Antibody design against a Flavobacteriales DUF493 protein

The target is a DUF493 domain-containing protein from Flavobacteriales, and the sequence used may be one domain of it.

Target sequence: MEEFEGLKVQLEQTDFPQVYFFKFIVPNKNDNVARVSALYSSDTQVQMKPSSSGKFISMSAKQVMLSADEIISIYKKASAIEGIISL

Starting antibody Fv: VH: EVKLEESGGGLVQPGGSMKLSCAASGFDFGYNPMDWVRQSPEKGLEWVAEIDPKSDNYAIHYAESVKGRFTVSRDDSKSSVYLQMNSLRAEDTGIYYCSGAEFFYWGQGTLVTVSA VL: QVVLTQSPGIMSASPGEKVTITCSASSSVKYIYWFQQKPGTSPKLWIYSTDDLTSGVPARFRGSGSGTSYSLTISRMEAEDAATYYCQQYSNNIWTFGGGTKLEIK

The predicted pose of the binder on its target:
């Protein structure tokens, strides 16, 4: 909760609904791609790009978000993925 | 907040040895590769060594310039990475940075001076 | 081993000018990473995988290229962009850096 309080304050100063751009970088394990994809609604397009070493995958998505709490909920769920970098 | 803090640098004579440490916090250390990068006015940035996480079998790779003289290691229980430097030469002088997660995270560096 | 040659070594630009820094590889590479470094500070990963901006990097920055020819472009130079920029690549289990480009504000 403390980890995201600053982000929440910033987001609450913006208008909703909004299109939010999520970018996560995960270790290149098959399970992680599925776990990040599952953070989004089924109609959200996810773009993927492996790193130079192939050890990571960059995963990007744009999704309409209705509140700061919805955005924070996605970051909290993402934080459970071991080795994730949230951008 | 991600934090990498290098330590162990200092003055050493040519032919000597030194061990650098890097303590990490604020990210999943055990699931990320860790790297050492050094910098000098003459050569700029120079990658030195990498050690992979357990999930990649702790694979280790070195720059040719340090192979056989330097040993990288990690202790996941302490969220720490180490660089043992032996047979030091003047050209090893520089600031040594600890970097993690494929260079997304950097420490402030520790100065190593190899001089008679 | 792949050698990265950056050009120019040093350049100056006035506020608002377009800036292009190049990174030429001795053989084909998959991606180029770019780092920004200001005096007395650690390098920062500025652009990864050729064209993806790291979080917090201003949108005026752009990375592009393929094969052996890559560039970092600033659409409109600002004073805070004065720094040294390094390119980097991965091949054959090792990382190599370019020699750097020092970008100064006029």

The site spans strands and loops of the target. It includes lysines (K23, K29, K49, K55), a serine run (S51 to S53), hydrophobic residues (I25, F56, I85, L87) and a loop bearing E82 and G83. Numbering is sequential along each chain, not by an antibody scheme.

All structures and effects here come from comparing computer-predicted complexes, and none is measured. Each candidate is made from and compared with the parent sequence, meaning the best design so far.

Candidate 1. Light Y90Q lowers predicted affinity. The CDR-L3 tyrosine lies against target S52 and S53, whereas glutamine reaches only S53. Hydrogen bonds gained elsewhere do not compensate, suggesting that the ring's broad cover of the serine loop matters.

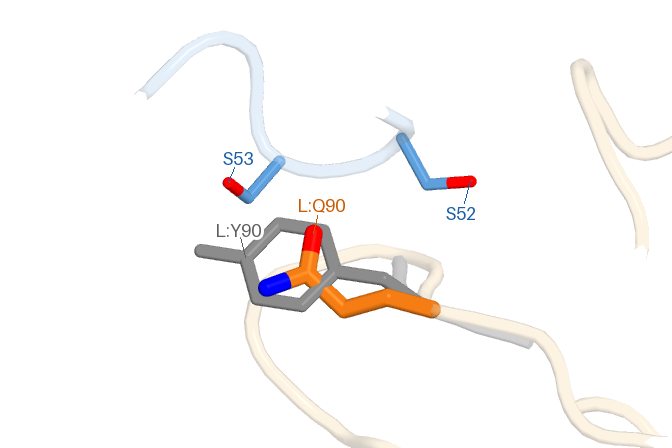
Light Y90Q beside target S52 and S53, with the old side chain gray, the new one orange and target residues blue. The close-ups each come from a single predicted structure, whose polar contacts are dashed; the text counts only contacts that most of the models share.

Candidate 2. With light Y33W and Y90R, predicted affinity falls sharply. Both tyrosines touch the serine loop in the parent, and the mutant cannot be placed reliably. Extra bulk or a positive charge near target K55 could be responsible, but the effects cannot be separated.

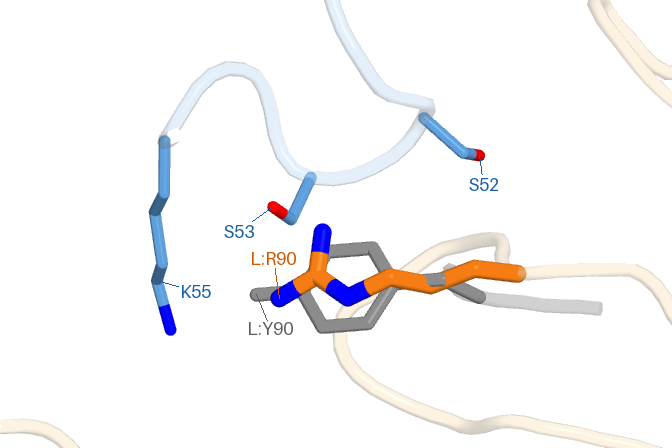
Light Y90R with target S52, S53 and K55.

Candidate 3. Light K30R leaves predicted affinity about the same. The CDR-L1 lysine grazes target S52 and the arginine grazes P50, so this conservative swap at the rim seems to have little to act on.

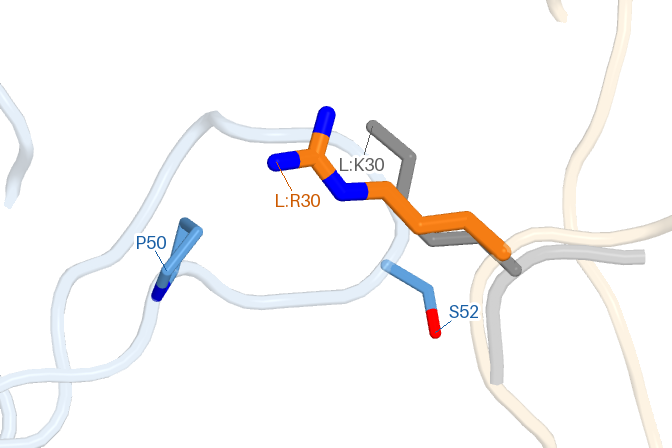
Light K30R with target P50 and S52.

Candidate 4. Heavy Y31Q with light Y48F makes little difference to predicted affinity. In CDR-H1, glutamine still touches target E82 but loses the hydrogen bond, and heavy D28 now lies near that like-charged residue. Phenylalanine at the light framework position keeps the contacts with target I25 and L87, which apparently need no hydroxyl.

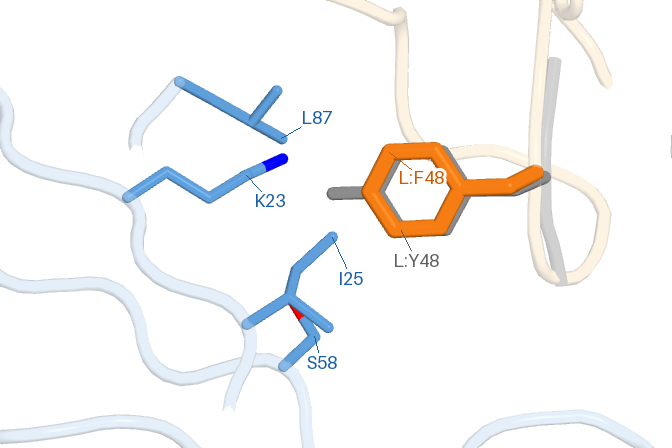
Light Y48F with target K23, I25, S58 and L87.

Candidate 5. Predicted affinity drops steeply with heavy E102Y and light Y48R, and the binding pose becomes uncertain. The parent's CDR-H3 glutamate hydrogen-bonds to target S51 and S53, while its light Y48 rests on I25 and L87. Losing the carboxylate or putting a charge against hydrophobic residues could each do harm.

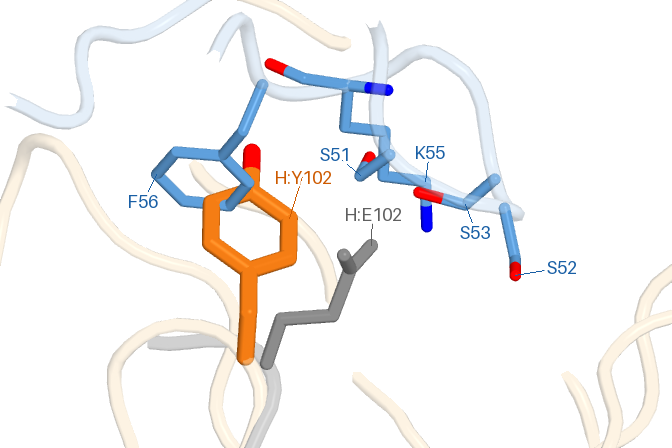
Heavy E102Y, laid onto the parent's pose, with target S51, S52, S53, K55 and F56.

Candidate 6. Light Y90I reduces predicted affinity. Isoleucine still touches target S52 and S53, and light W95 joins in at S53, so the contacts alone do not explain the loss. As with glutamine, a smaller side chain may fit the loop less well than a flat ring.

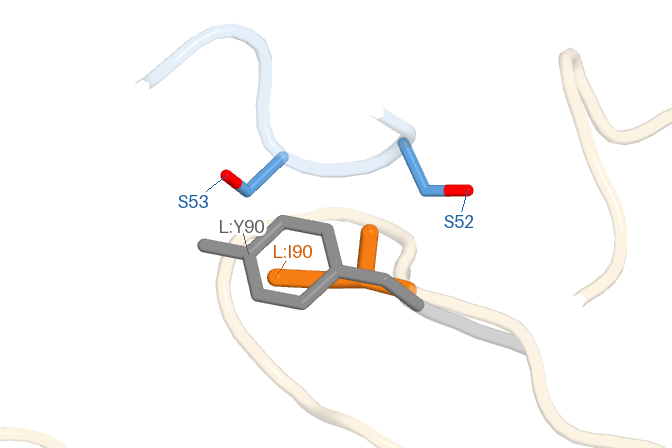
Light Y90I with target S52 and S53.

Candidate 7. Under heavy D52F, predicted affinity falls. The CDR-H2 salt bridge to target K55 becomes a nonpolar contact. Heavy E50 also loses K55, heavy D56 switches to it from target K29, and light D52 loses target K23. The ring appears to disturb a network of paired charges.

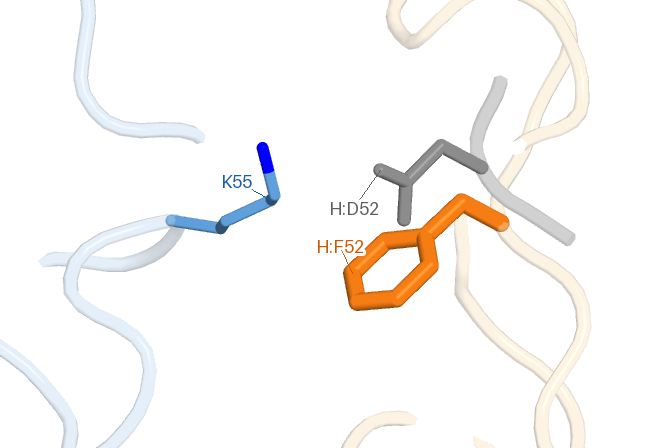
Heavy D52F with target K55.

Candidate 8. Heavy N32H and light Y48A together raise predicted affinity. The CDR-H1 asparagine only brushes target F56 and G83, but histidine fits against both, reaches I85 and hydrogen-bonds to the G83 backbone. Alanine gives up the contacts with I25 and L87, making histidine the likelier contributor, though it is not tested alone. Both mutations enter the parent sequence.

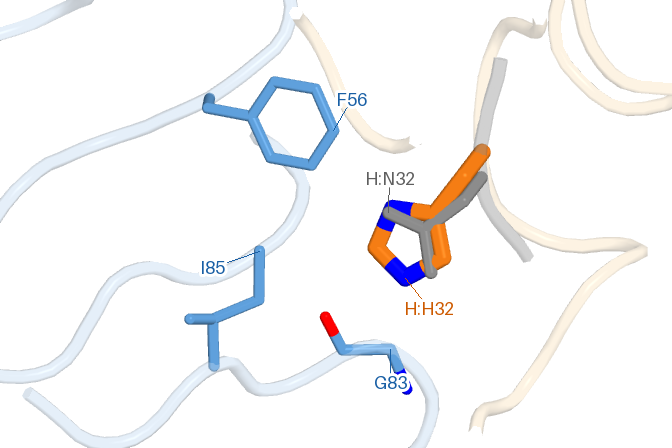
Heavy N32H with target F56, G83 and I85.

Candidate 9. Heavy D28N with light D52P brings a large fall in predicted affinity and leaves no dependable pose. In the parent, these aspartates bond to the target's G83 backbone and K23, respectively. Both charges go, and proline may distort CDR-L2, so the cause is unresolved.

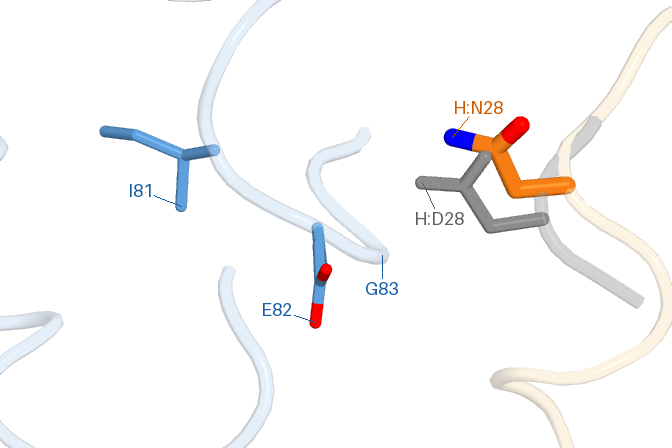
Heavy D28N with target I81, E82 and G83.

Candidate 10. Predicted affinity declines with heavy H32Y and light S49V. Tyrosine keeps histidine's contacts and adds a hydrogen bond to the target's I84 backbone, while valine preserves the CDR-L2 backbone bond to target K49. However, heavy D28 loses G83 and heavy F104 loses I85. The larger ring may displace its neighbours, though valine could also contribute.

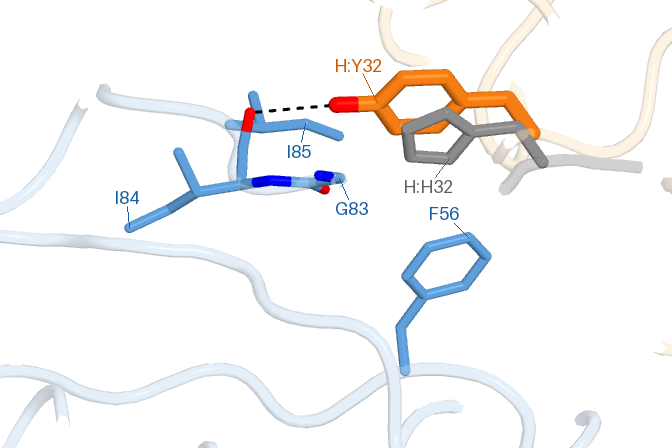
Heavy H32Y with target F56, G83, I84 and I85.

Candidate 11. Combining heavy D52E and light D52N cuts predicted affinity severely. The longer heavy-chain acid retains the salt bridge to target K55, while the light-chain asparagine trades its bridge to K23 for hydrogen bonds with K23 and S58. Lost charge is a plausible cause, but the glutamate's extra length is not ruled out.

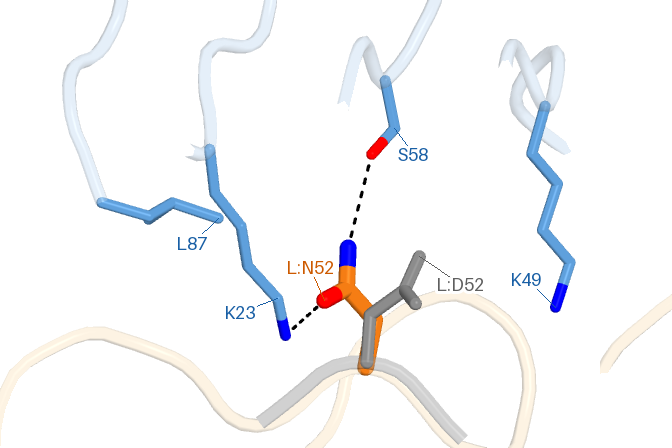
Light D52N with target K23, K49, S58 and L87.

Candidate 12. With heavy D28Q and light L53I, predicted affinity holds roughly steady. Glutamine keeps the hydrogen bond to the target's G83 backbone and adds one to that of I81, so a charge seems unnecessary here. Isoleucine, like leucine, only skims target K23.

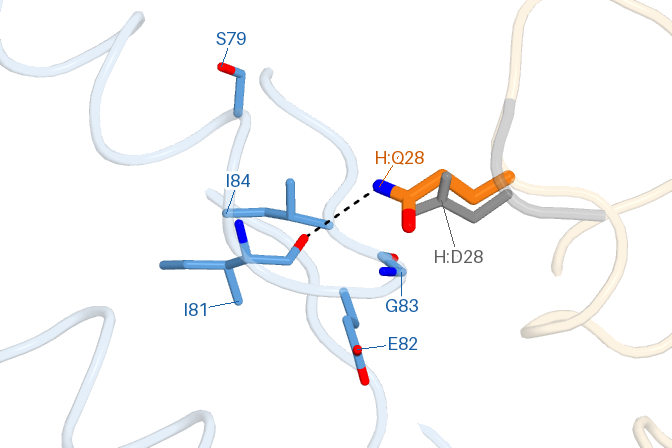
Heavy D28Q with target S79, I81, E82, G83 and I84.

Candidate 13. Predicted affinity rises with heavy A101G and light A48Y. The restored tyrosine again covers target I25 and L87, plausibly recovering hydrophobic contact. Glycine makes only glancing contact with target F56 and I85, much as alanine did with I85, but may let CDR-H3 settle differently. Light Y33 gains a hydrogen bond to target S52, and light D52 loses its bridge to K23. Both mutations carry forward, their separate shares unknown.

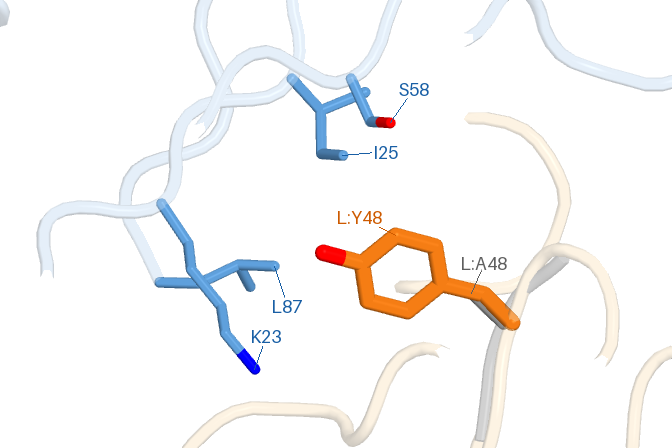
Light A48Y with target K23, I25, S58 and L87.

Candidate 14. Light L53Q increases predicted affinity and joins the parent sequence. Leucine and glutamine make the same backbone hydrogen bond to target K23, so the contacts offer no explanation. A polar side chain may simply suit this spot beside a lysine.

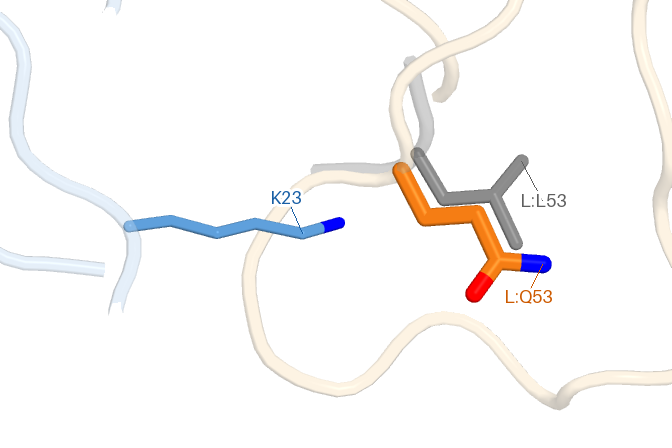
Light L53Q with target K23.

Candidate 15. Heavy E102I alone sends predicted affinity far down. Isoleucine stays against target F56 but cannot hydrogen-bond to S51 and S53, and heavy E50 loses its salt bridge to K55. Together with the earlier tyrosine variant, this suggests that the glutamate anchors the serine loop in a way that bulk cannot.

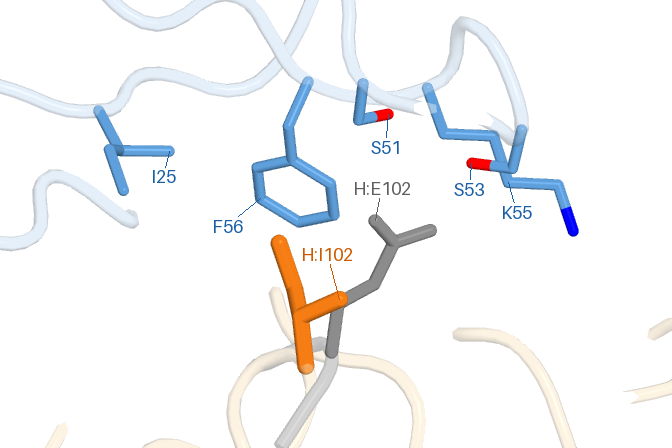
Heavy E102I with target I25, S51, S53, K55 and F56.

Candidate 16. Heavy F104W plus light Y31Q lowers predicted affinity. Tryptophan meets the same target residues as phenylalanine (I25, I85 and L87), but light Y48 loses L87. Glutamine exchanges the CDR-L1 ring's contacts with target K49 and S51 for a hydrogen bond to the P50 backbone, and light D52 shifts from K49 to K23. Either crowding or the missing ring could account for the fall.

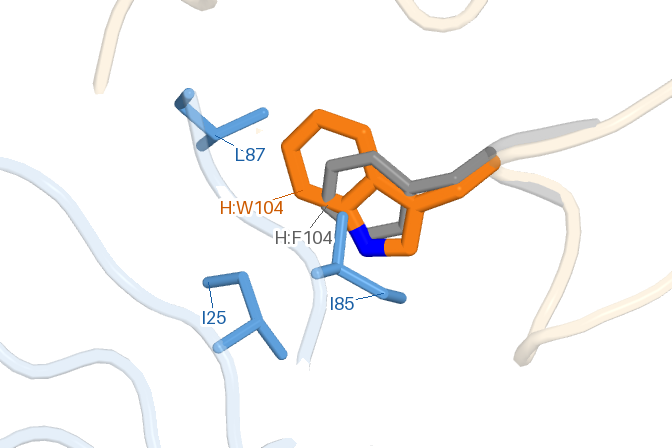
Heavy F104W with target I25, I85 and L87.

Candidate 17. A steep fall in predicted affinity follows heavy Y105D and light T54I, with no trustworthy placement of the antibody. The parent's CDR-H3 tyrosine leans on target I85, while the threonine scarcely reaches L87. An acid beside a hydrophobic patch is the more obvious suspect, though neither mutation is isolated.

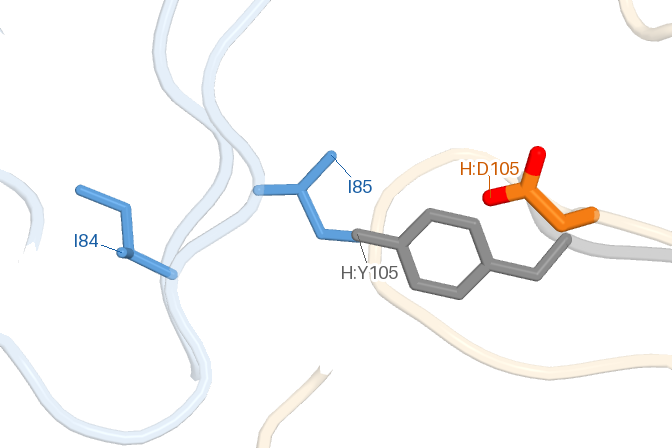
Heavy Y105D, laid onto the parent's pose, with target I84 and I85.

Candidate 18. With light S49Q and Y90N, predicted affinity falls. Glutamine keeps serine's backbone bond to target K49 and adds hydrogen bonds to S58 and the K49 and P50 backbone. Asparagine loses target S53, and light Y33 no longer lies against S52. This fits the other Y90 replacements, although glutamine's own effect is unknown.

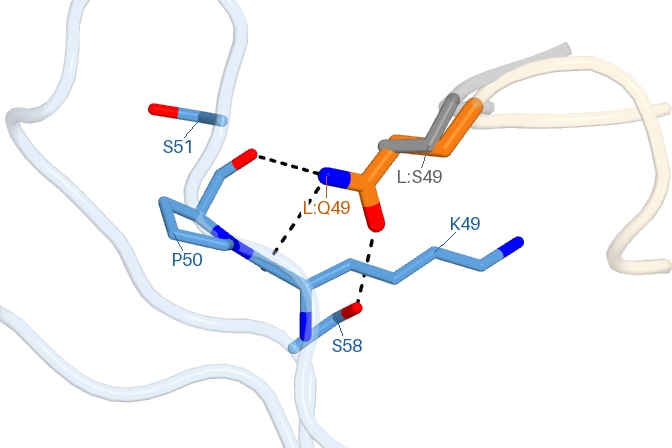
Light S49Q with target K49, P50, S51 and S58.

The best design is candidate 14, which differs from the start by heavy N32H, heavy A101G and light L53Q, with light Y48 restored. Its predicted affinity is far higher than the start's, and its interface is modelled with confidence.

Final sequence: VH: EVKLEESGGGLVQPGGSMKLSCAASGFDFGYHPMDWVRQSPEKGLEWVAEIDPKSDNYAIHYAESVKGRFTVSRDDSKSSVYLQMNSLRAEDTGIYYCSGGEFFYWGQGTLVTVSA VL: QVVLTQSPGIMSASPGEKVTITCSASSSVKYIYWFQQKPGTSPKLWIYSTDDQTSGVPARFRGSGSGTSYSLTISRMEAEDAATYYCQQYSNNIWTFGGGTKLEIK

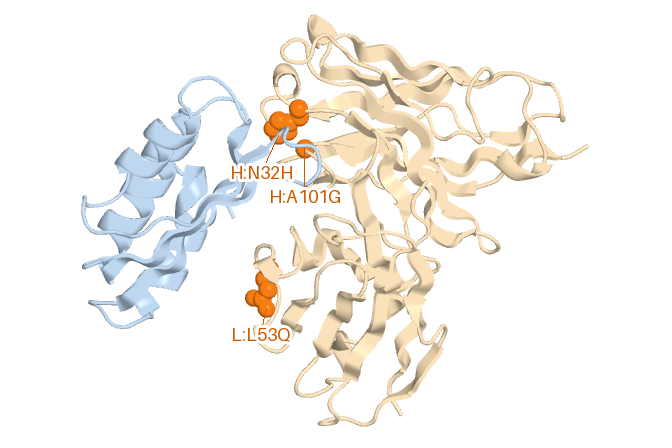
The final complex, with the target pale blue, the binder pale orange and side chains that differ from the start as orange spheres.

The predictions favor a binder that holds the target's serine loop with a glutamate at heavy 102 and a tyrosine at light 90, supported by light Y31 and Y33. Heavy 102 and light 90 have the clearest evidence, since single mutations at each lower predicted affinity. They also favor acids facing the target's lysines: heavy E50 and D52 at K55, and light D51 and D52 at K49.

Aromatic rings at heavy 104, heavy 105 and light 48 cover target I25, I85 and L87, while histidine at heavy 32 fits between F56, G83 and I85. Heavy 28 appears to accept aspartate or glutamine against the G83 backbone. Glutamine is preferred at light 53, and glycine at heavy 101 is supported only as part of a pair.

The predictions argue against removing the acids at the serine loop or lysines and against replacing light Y90. Less directly, they disfavor charges on the hydrophobic patch and larger rings at heavy 32 or 104. Extra hydrogen bonds alone are a poor guide, since several candidates gain them while predicted affinity falls.